# Editing a nanobody against a bacterial COQ10 START domain protein

The target was a bacterial coenzyme Q-binding protein COQ10 START domain-containing protein.

Target sequence: MKTENRITIEERKDKVFSFVSDFESWPKFIPTYKEVKIIERDGNKMTIERKGEVKGKEVFWKSETELIPPNLIKSKQVVGPIPNMEIEWHFVEKEGKTEILLVHKFRHKIPIIGDLIAKIIIKKMAQETLEAIKKECEKKE

Starting nanobody, numbered sequentially along the chain: QVQLQESGGGLVQAGGSLRLSCAASGSISDIDIVGWYRQAPGKQREFVAISNRHRELYAGSVKGRFTISRDNAKNTVYLQMNSLEPEDTAVYYCNVYRRRKDYWGQGTQVTVSA

Backbone model:
């Protein structure tokens, strides 16, 4: 199963990358994220614990993330509701603006909720996250 | 308005080290993003290192060899460059990003001889 989400942000790529990769700040402006904690770090590789809210329920997950500035963020969920889900953030600059392509890849036969429902939830959460980031990046004050 | 002045460039043999400094006209403690970029002959300016509120980000080609830091008391940004290679030869530019606006220094030449 694969989902893709896109957004265009009125800012150059290396700055957008810096805003997105500031994961600890996400709870301040993305309502679904309640807590983000970097528990291990080796240069551009890190292990991140997240606590969020999905459909009124608290959800916890842990991911291994690699930053490849300013073009790519790769993550894999190692603990959580969708184990081994792969996430990729692709950043492309065009005419001073940044397009983000956010890709989620996960196995078939997701336990409990099924693949189709999982796809819908992931796609919705990804879009909400991208819209919050756009709003924050384009905020003047 | 932020004015930036780089220093510390020069000629060094491969394997050597240099420390670049960037003095800012005014406080940098409330600036969201500071960074270093470089431009080699015949190439476009490329990202080297950024420091935001929580971490430092490095281009893959310099990871493990370069370290960005800042001294807010001195309003200065640093780039420590270790294990230098001829491919690091470039003009290095300091960058400050404040309120969606970039401020650039004039650049300092770094030349790494084989």
């Amino acid at each position: 199963m694969k989902t893709e989400n896109r957004i265009t942000i009125e800012e150059r790529k290396d700055k957008v990358f810096s805003f997105v990769s500031d994961f600890e700040s996400w709870p301040k402006f993305i309502p679904t994220y309640k807590e983000v904690k970097i528990i291990e770090r080796d240069g551009n590789k890190m292990t991140i614990e997240r606590k969020g809210e999905v459909k009124g329920k608290e959800v916890f997950w842990k991911s291994e993330t690699e930053l490849i500035p300013p073009n790519l963020i790769k993550s894999k969920q190692v603990v959580g509701p969708i184990p081994n889900m792969e996430i990729e953030w692709h950043f492309v600059e065009k005419e001073g603006k940044t397009e983000i392509l956010l890709v989620h890849k996960f196995r078939h036969k997701i336990p409990i909720i099924g693949d189709l429902i999982a796809k819908i939830i992931i796609k919705k959460m990804a879009q909400e996250t991208l819209e919050a980031i756009k709003k924050e990046c384009e905020k003047k004050e | 308005q932020v004015q930036l002045q780089e220093s510390g460039g020069g000629l060094v043999q491969a394997g050597g080290s240099l420390r670049l400094s960037c003095a800012a006209s005014g406080s940098i403690s409330d600036i969201d993003i500071v960074g270093w970029y470089r431009q080699a002959p015949g190439k476009q300016r490329e990202f080297v290192a950024i420091s935001n509120r929580h971490r430092e980000l490095y281009a893959g080609s310099v990871k493990g060899r370069f370290t960005i830091s800042r001294d807010n008391a001195k309003n200065t940004v640093y780039l420590q460059m270790n294990s230098l290679e001829p491919e690091d030869t470039a003009v290095y530019y300091c960058n400050v990003y404040r309120r969606r606006k970039d401020y650039w220094g004039q650049g300092t030449q770094v030349t790494v001889s084989a």

All structures and binding effects described here were computed, and none was measured.

## Step 1: D102F

The binder's D102, in CDR3, formed a salt bridge with target R12. With phenylalanine there, computed binding went down sharply, and the nanobody could no longer be placed reliably. Losing the charge that paired with R12 was the likely cause, and the edit was dropped.

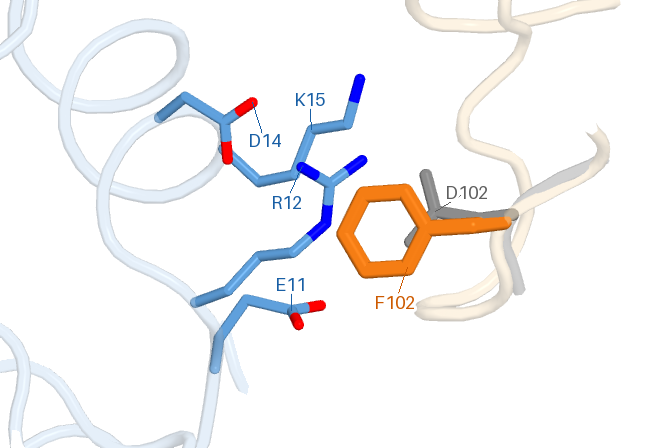
D102F overlaid on the earlier pose near target E11, R12, D14 and K15, with the old side chain gray, the new one orange and target residues blue. The close-ups each come from a single predicted structure, whose polar contacts are dashed; some don't hold up in repeat predictions, and the text doesn't count them.

## Step 2: R53L and R55P

In CDR2, R53 had no steady target contact. R55 made a salt bridge with target E24 and hydrogen-bonded to the backbone of S21, though it lay near the like-charged R41. The pair brought a large predicted loss and was discarded. The pose became uncertain. Proline can make neither of arginine's bonds and restricts the backbone, which made R55P the likelier culprit.

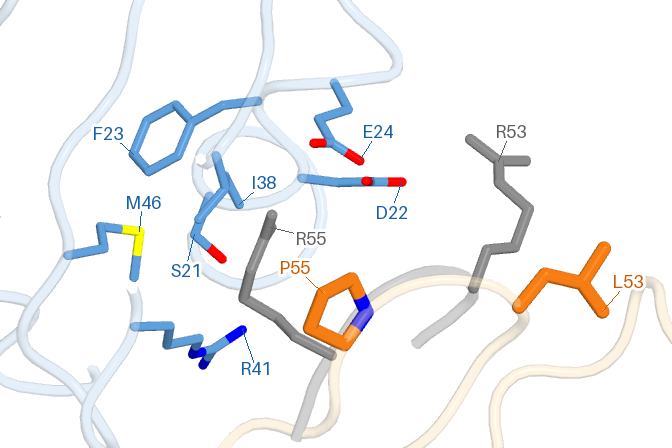
R55P and R53L, with target S21, D22, E24 and R41.

## Step 3: I50L and R99W

I50 in CDR2 only grazed target D14 and S18, while R99 in CDR3 brushed the target's terminal E141. Predicted binding was far weaker after these edits, and neither was kept. No dependable pose emerged, and such light original contacts did not explain the loss.

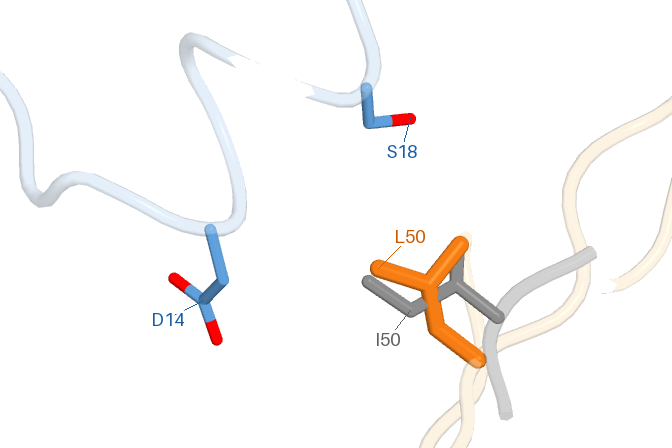
I50L beside target D14 and S18.

## Step 4: I33Y and I50L

I33 in CDR1 rested against target K15, and I50 lay at the edge of D14 and S18. This variant ranked far worse and was set aside, its placement unresolved. Tyrosine may have crowded the target helix, but I50L, shared with the previous step, was also suspect.

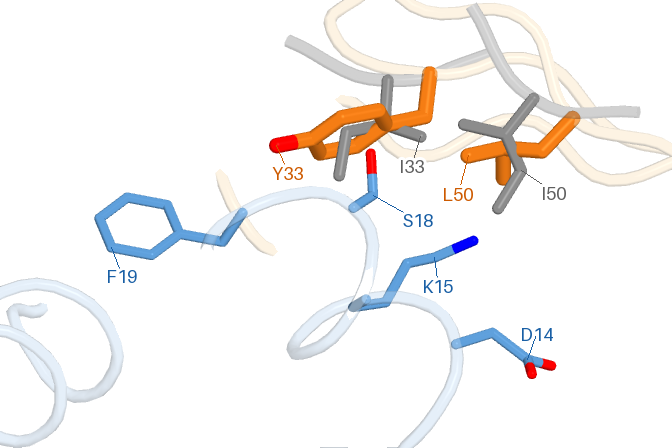
I33Y and I50L, with target D14, K15, S18 and F19.

## Step 5: R55W and L57M

Binder R55 bonded to target S21 and E24, and nearby L57 lay against F17 and S18. Together the edits were predicted to be very harmful, so the starting design stayed. The model settled on no clear pose. Losing the E24 salt bridge was plausible as a cause, though methionine's share was unknown.

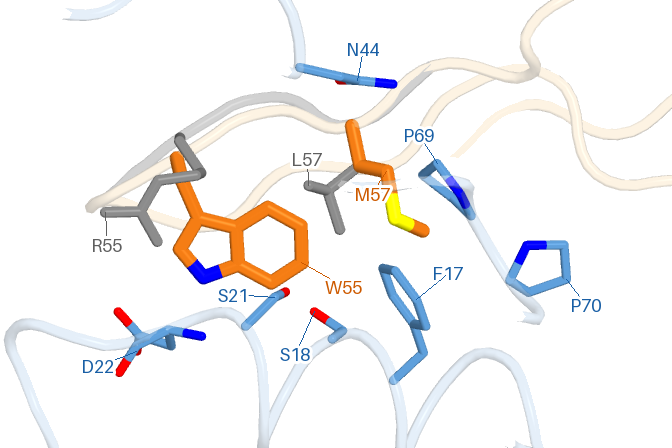
R55W and L57M overlaid on the earlier pose, with target F17, S18, S21 and P69.

## Step 6: R55S and N95E

Here the loss of R55's bonds to target S21 and E24 was combined with an edit to N95, a CDR3 residue hydrogen-bonded to target K15. Computed binding fell steeply, and both edits were dropped. Glutamate might have paired with K15, but no trustworthy pose showed this. Serine was probably too short to replace arginine.

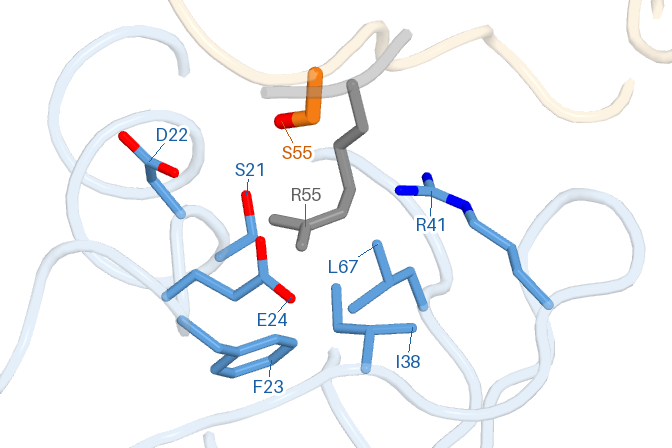
R55S near target S21, E24 and R41.

## Step 7: I33M and L57V

Binder I33 touched target K15, and L57 touched F17 and S18. The result was a predicted gain, and this variant became the best design so far. M33 now lay against target S18 and F19, and V57 against P69. Binder I50 also settled against target S18, and N52 against D22. Flexible methionine may have fitted the helix surface better, although the edits were not tested separately.

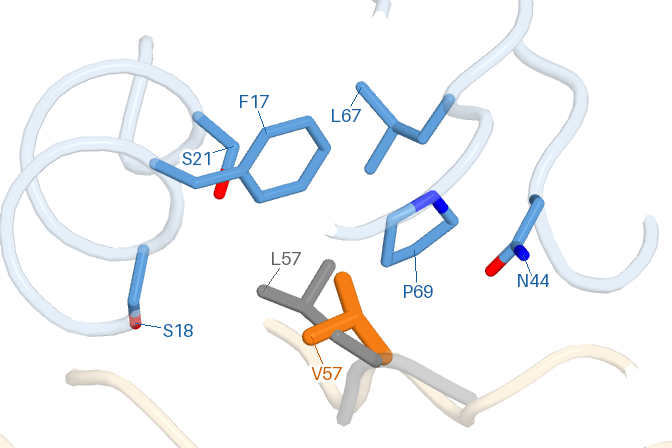
L57V among target F17, S18 and P69.

## Step 8: I50Q and R99E

In the best design so far, I50 contacted target S18 and R99 contacted E141. Predicted binding became much weaker, and the pair was rejected. With the pose in doubt, the reasons were inferences: glutamine made a nonpolar contact polar, and glutamate could repel E141.

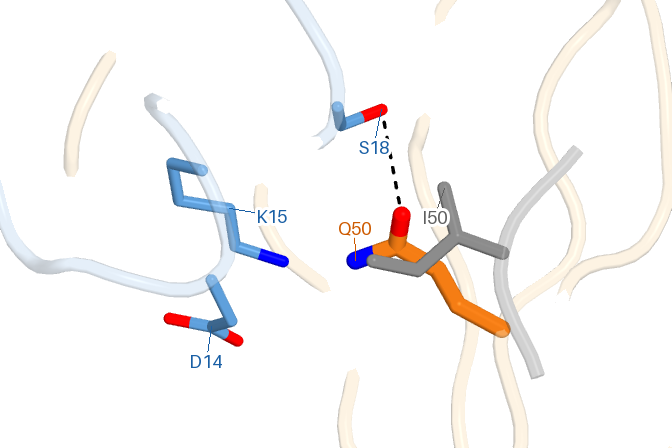
I50Q with target D14, K15 and S18.

## Step 9: I50Y and R100D

Binder I50 sat against target S18. R100, in CDR3, hydrogen-bonded to the backbone of target E10 and lay along C137, E138 and K139. A large predicted loss followed, so neither edit survived. No reliable placement was found. Aspartate could not donate that hydrogen bond and would face an acidic patch, while tyrosine may have been too bulky.

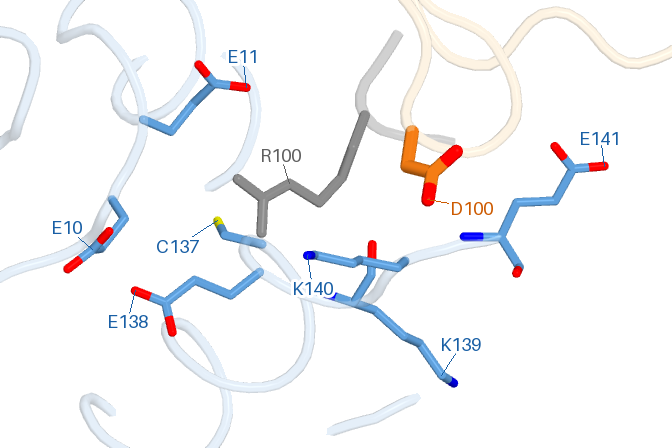
R100D overlaid on the earlier pose, with target E10, E11, C137, E138 and K139.

## Step 10: R53L and R99Y

Binder R53 now sat close to the like-charged target K28, and R99 touched E141. Computed binding went up, and both edits joined the best design so far. L53 lightly touched target D22, S25 and K28, Y99 lay against E141, and binder H54 gained a hydrogen bond to target S25. Relief of charge repulsion and a broad aromatic contact could each have contributed. The result also pointed to proline as the problem in step 2.

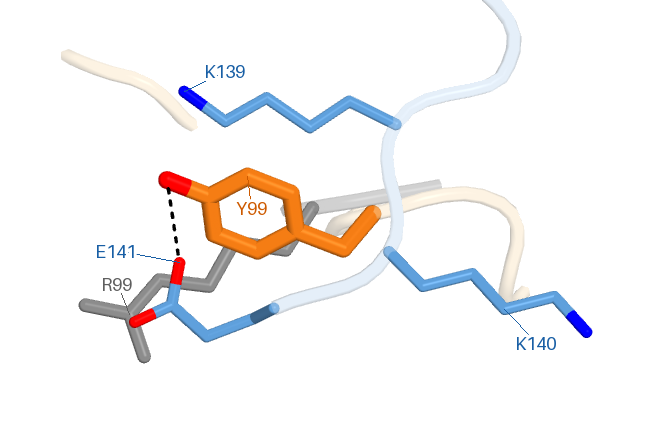
R99Y beside target K139, K140 and E141.

## Step 11: Y99M

The binder's Y99 rested on target E141. Methionine ranked far worse, so tyrosine stayed. The complex lost its well-defined pose, suggesting that a flexible nonpolar chain could not stand in for the ring.

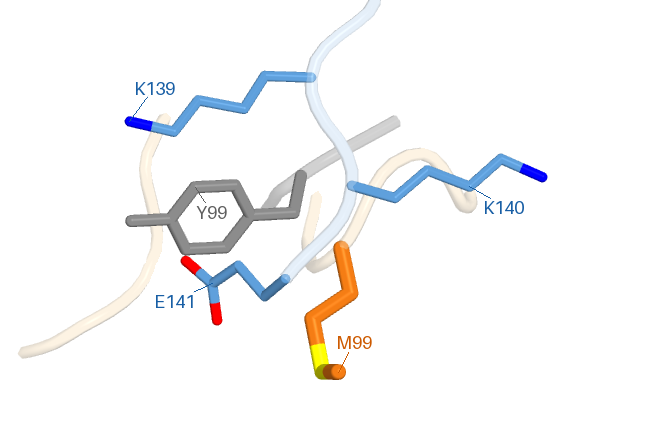
Y99M near target K139, K140 and E141.

## Step 12: R55K and Y99R

Binder R55 bonded to target S21 and E24 and also touched M46, while Y99 contacted E141. The pair was predicted to be strongly harmful and was dropped. No credible pose remained. Lysine kept the charge but lacked arginine's reach and broad hydrogen-bonding group, though undoing the tyrosine could also have mattered.

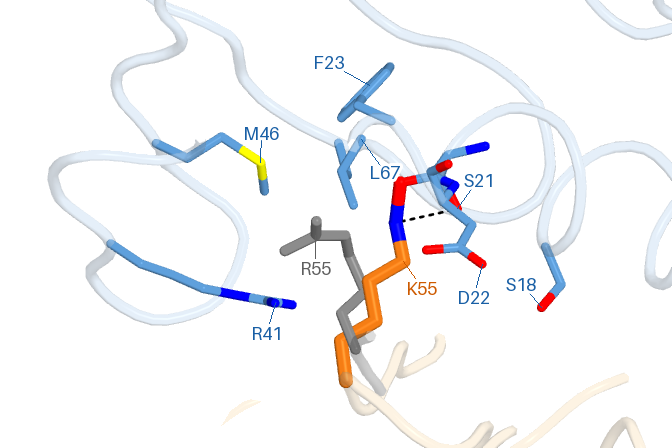
R55K with target S21, R41 and M46.

## Step 13: I50M and R55E

Binder I50 lay against target D14 and S18, and R55 sat between the opposite charges of target E24 and R41. Predicted binding was far weaker, and the variant was abandoned. Its geometry was uncertain. Any attraction of glutamate to R41 may have been outweighed by repulsion from E24, or by methionine's fit.

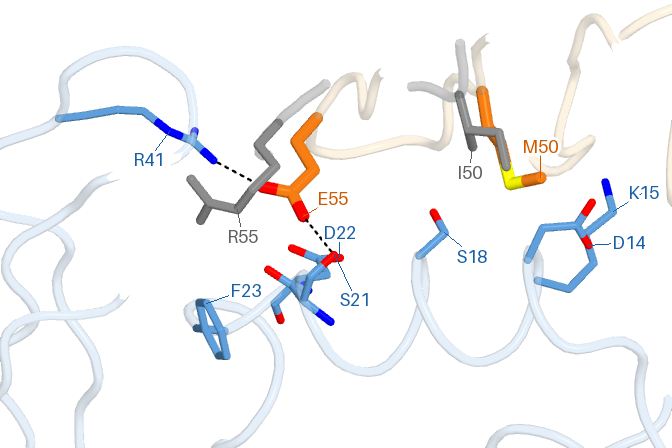
R55E and I50M, with target D14, S18, S21 and R41.

## Step 14: H54I and Y99H

H54 in CDR2 hydrogen-bonded to target D22 and S25 and touched E24, while Y99 met E141. Computed binding dropped heavily, and neither edit was retained. The nanobody's position became unclear. Isoleucine could not make histidine's hydrogen bonds, a plausible cost, though the smaller ring at position 99 may have added to it.

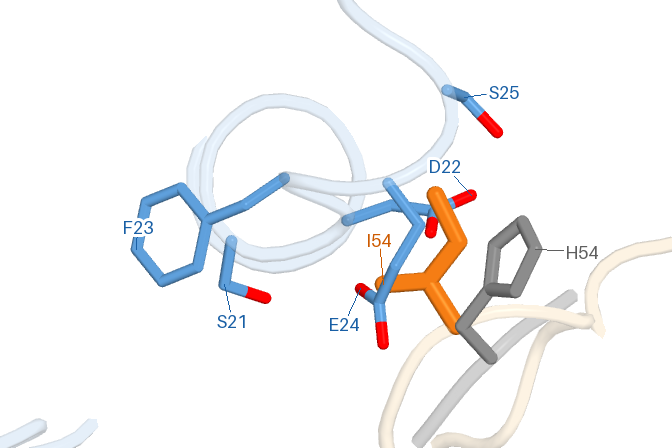
H54I overlaid on the earlier pose, with target D22, E24 and S25.

## Step 15: N52Y and Y99R

N52 in CDR2 hydrogen-bonded to both the side chain and backbone of target S18 and touched D22. Binder Y99 contacted target E141. These edits ranked far worse and were discarded. No firm pose was obtained. Tyrosine was probably too large for asparagine's close-range bonds, but the return to R99 confounded the comparison.

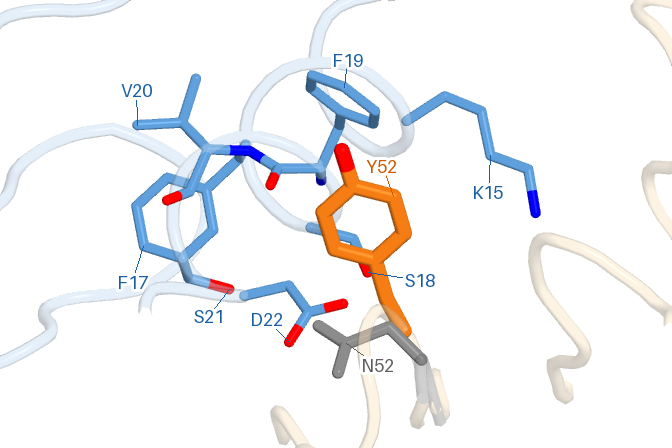
N52Y overlaid on the earlier pose, with target S18, S21 and D22.

## Step 16: V57L

Binder V57 touched target F17 and P69. Restoring leucine made predicted binding stronger, giving a new best design so far. L57 reached target S18 as well as F17 and P69. Framework F47 gained contact with target P70, while H54 lost its contacts with target S25. The longer side chain probably filled this largely nonpolar site better, which suggested that I33M had driven the gain in step 7.

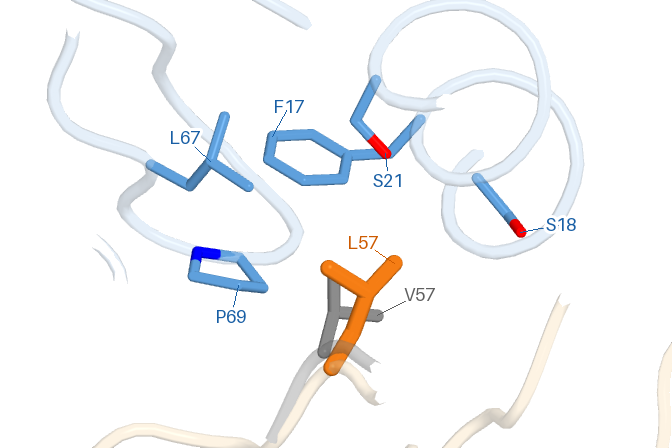
V57L among target F17, S18 and P69.

## Step 17: Y99T

Binder Y99 still lay against target E141. Threonine brought a large predicted loss and was not kept. T99 made no steady contact, binder Y97 stopped packing against target E11, and binder D102 came near that like-charged glutamate. The short side chain apparently could not reach E141, and CDR3 may have shifted as a result.

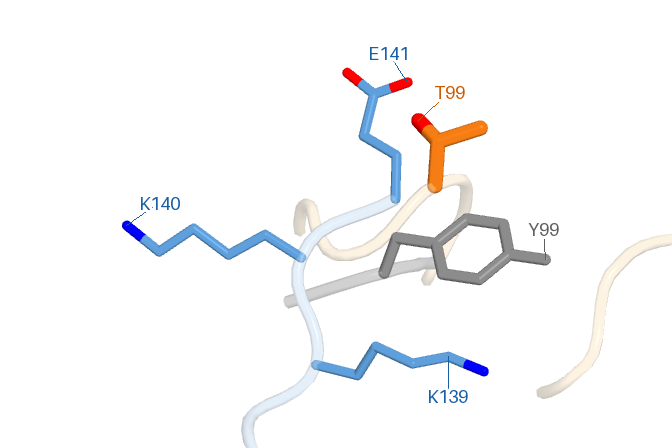
Y99T near target K139, K140 and E141.

## The final design

The overall best came from step 16 and carried I33M, R53L and R99Y. It ranked far better than the start, and its interface was predicted with confidence.

Final sequence: QVQLQESGGGLVQAGGSLRLSCAASGSISDIDMVGWYRQAPGKQREFVAISNLHRELYAGSVKGRFTISRDNAKNTVYLQMNSLEPEDTAVYYCNVYRYRKDYWGQGTQVTVSA

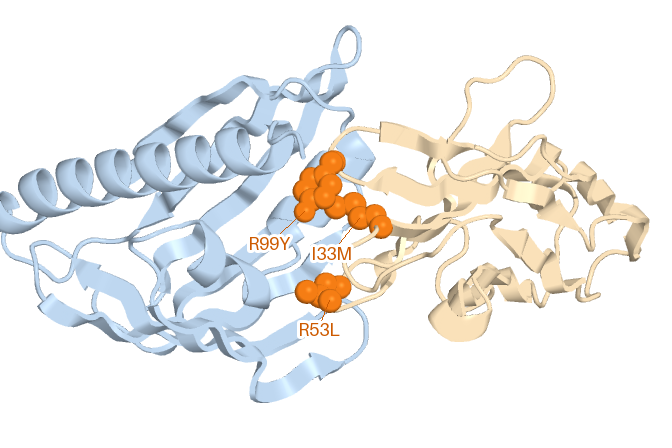
The final complex, with the target pale blue, the binder pale orange and side chains that differ from the start as orange spheres.

## What the predictions favored

Along the target helix, the predictions favored nonpolar binder side chains: M33 against S18 and F19, I50 against D14 and S18, and leucine over valine at 57 against F17, S18 and P69. Framework F47 covered target P69 and P70.

Polar bonds surrounded this patch. In CDR2, N52 bonded to target S18, H54 to D22, and R55 to S21 and E24. In CDR3, N95 bonded to target K15, Y97 to E11, R100 to the E10 backbone, and D102 to R12. Framework Y37 bonded to target R12 and D14. At the edges, the predictions favored tyrosine at 99 against target E141 and, less certainly, an uncharged residue at 53 near target K28.

The clearest edits to avoid were D102F, Y99M and Y99T, each predicted to be very harmful on its own. Every variant that replaced I50, N52, H54, R55, N95 or R100 also ranked far worse, but those edits came in pairs, so the case for keeping each residue was less direct.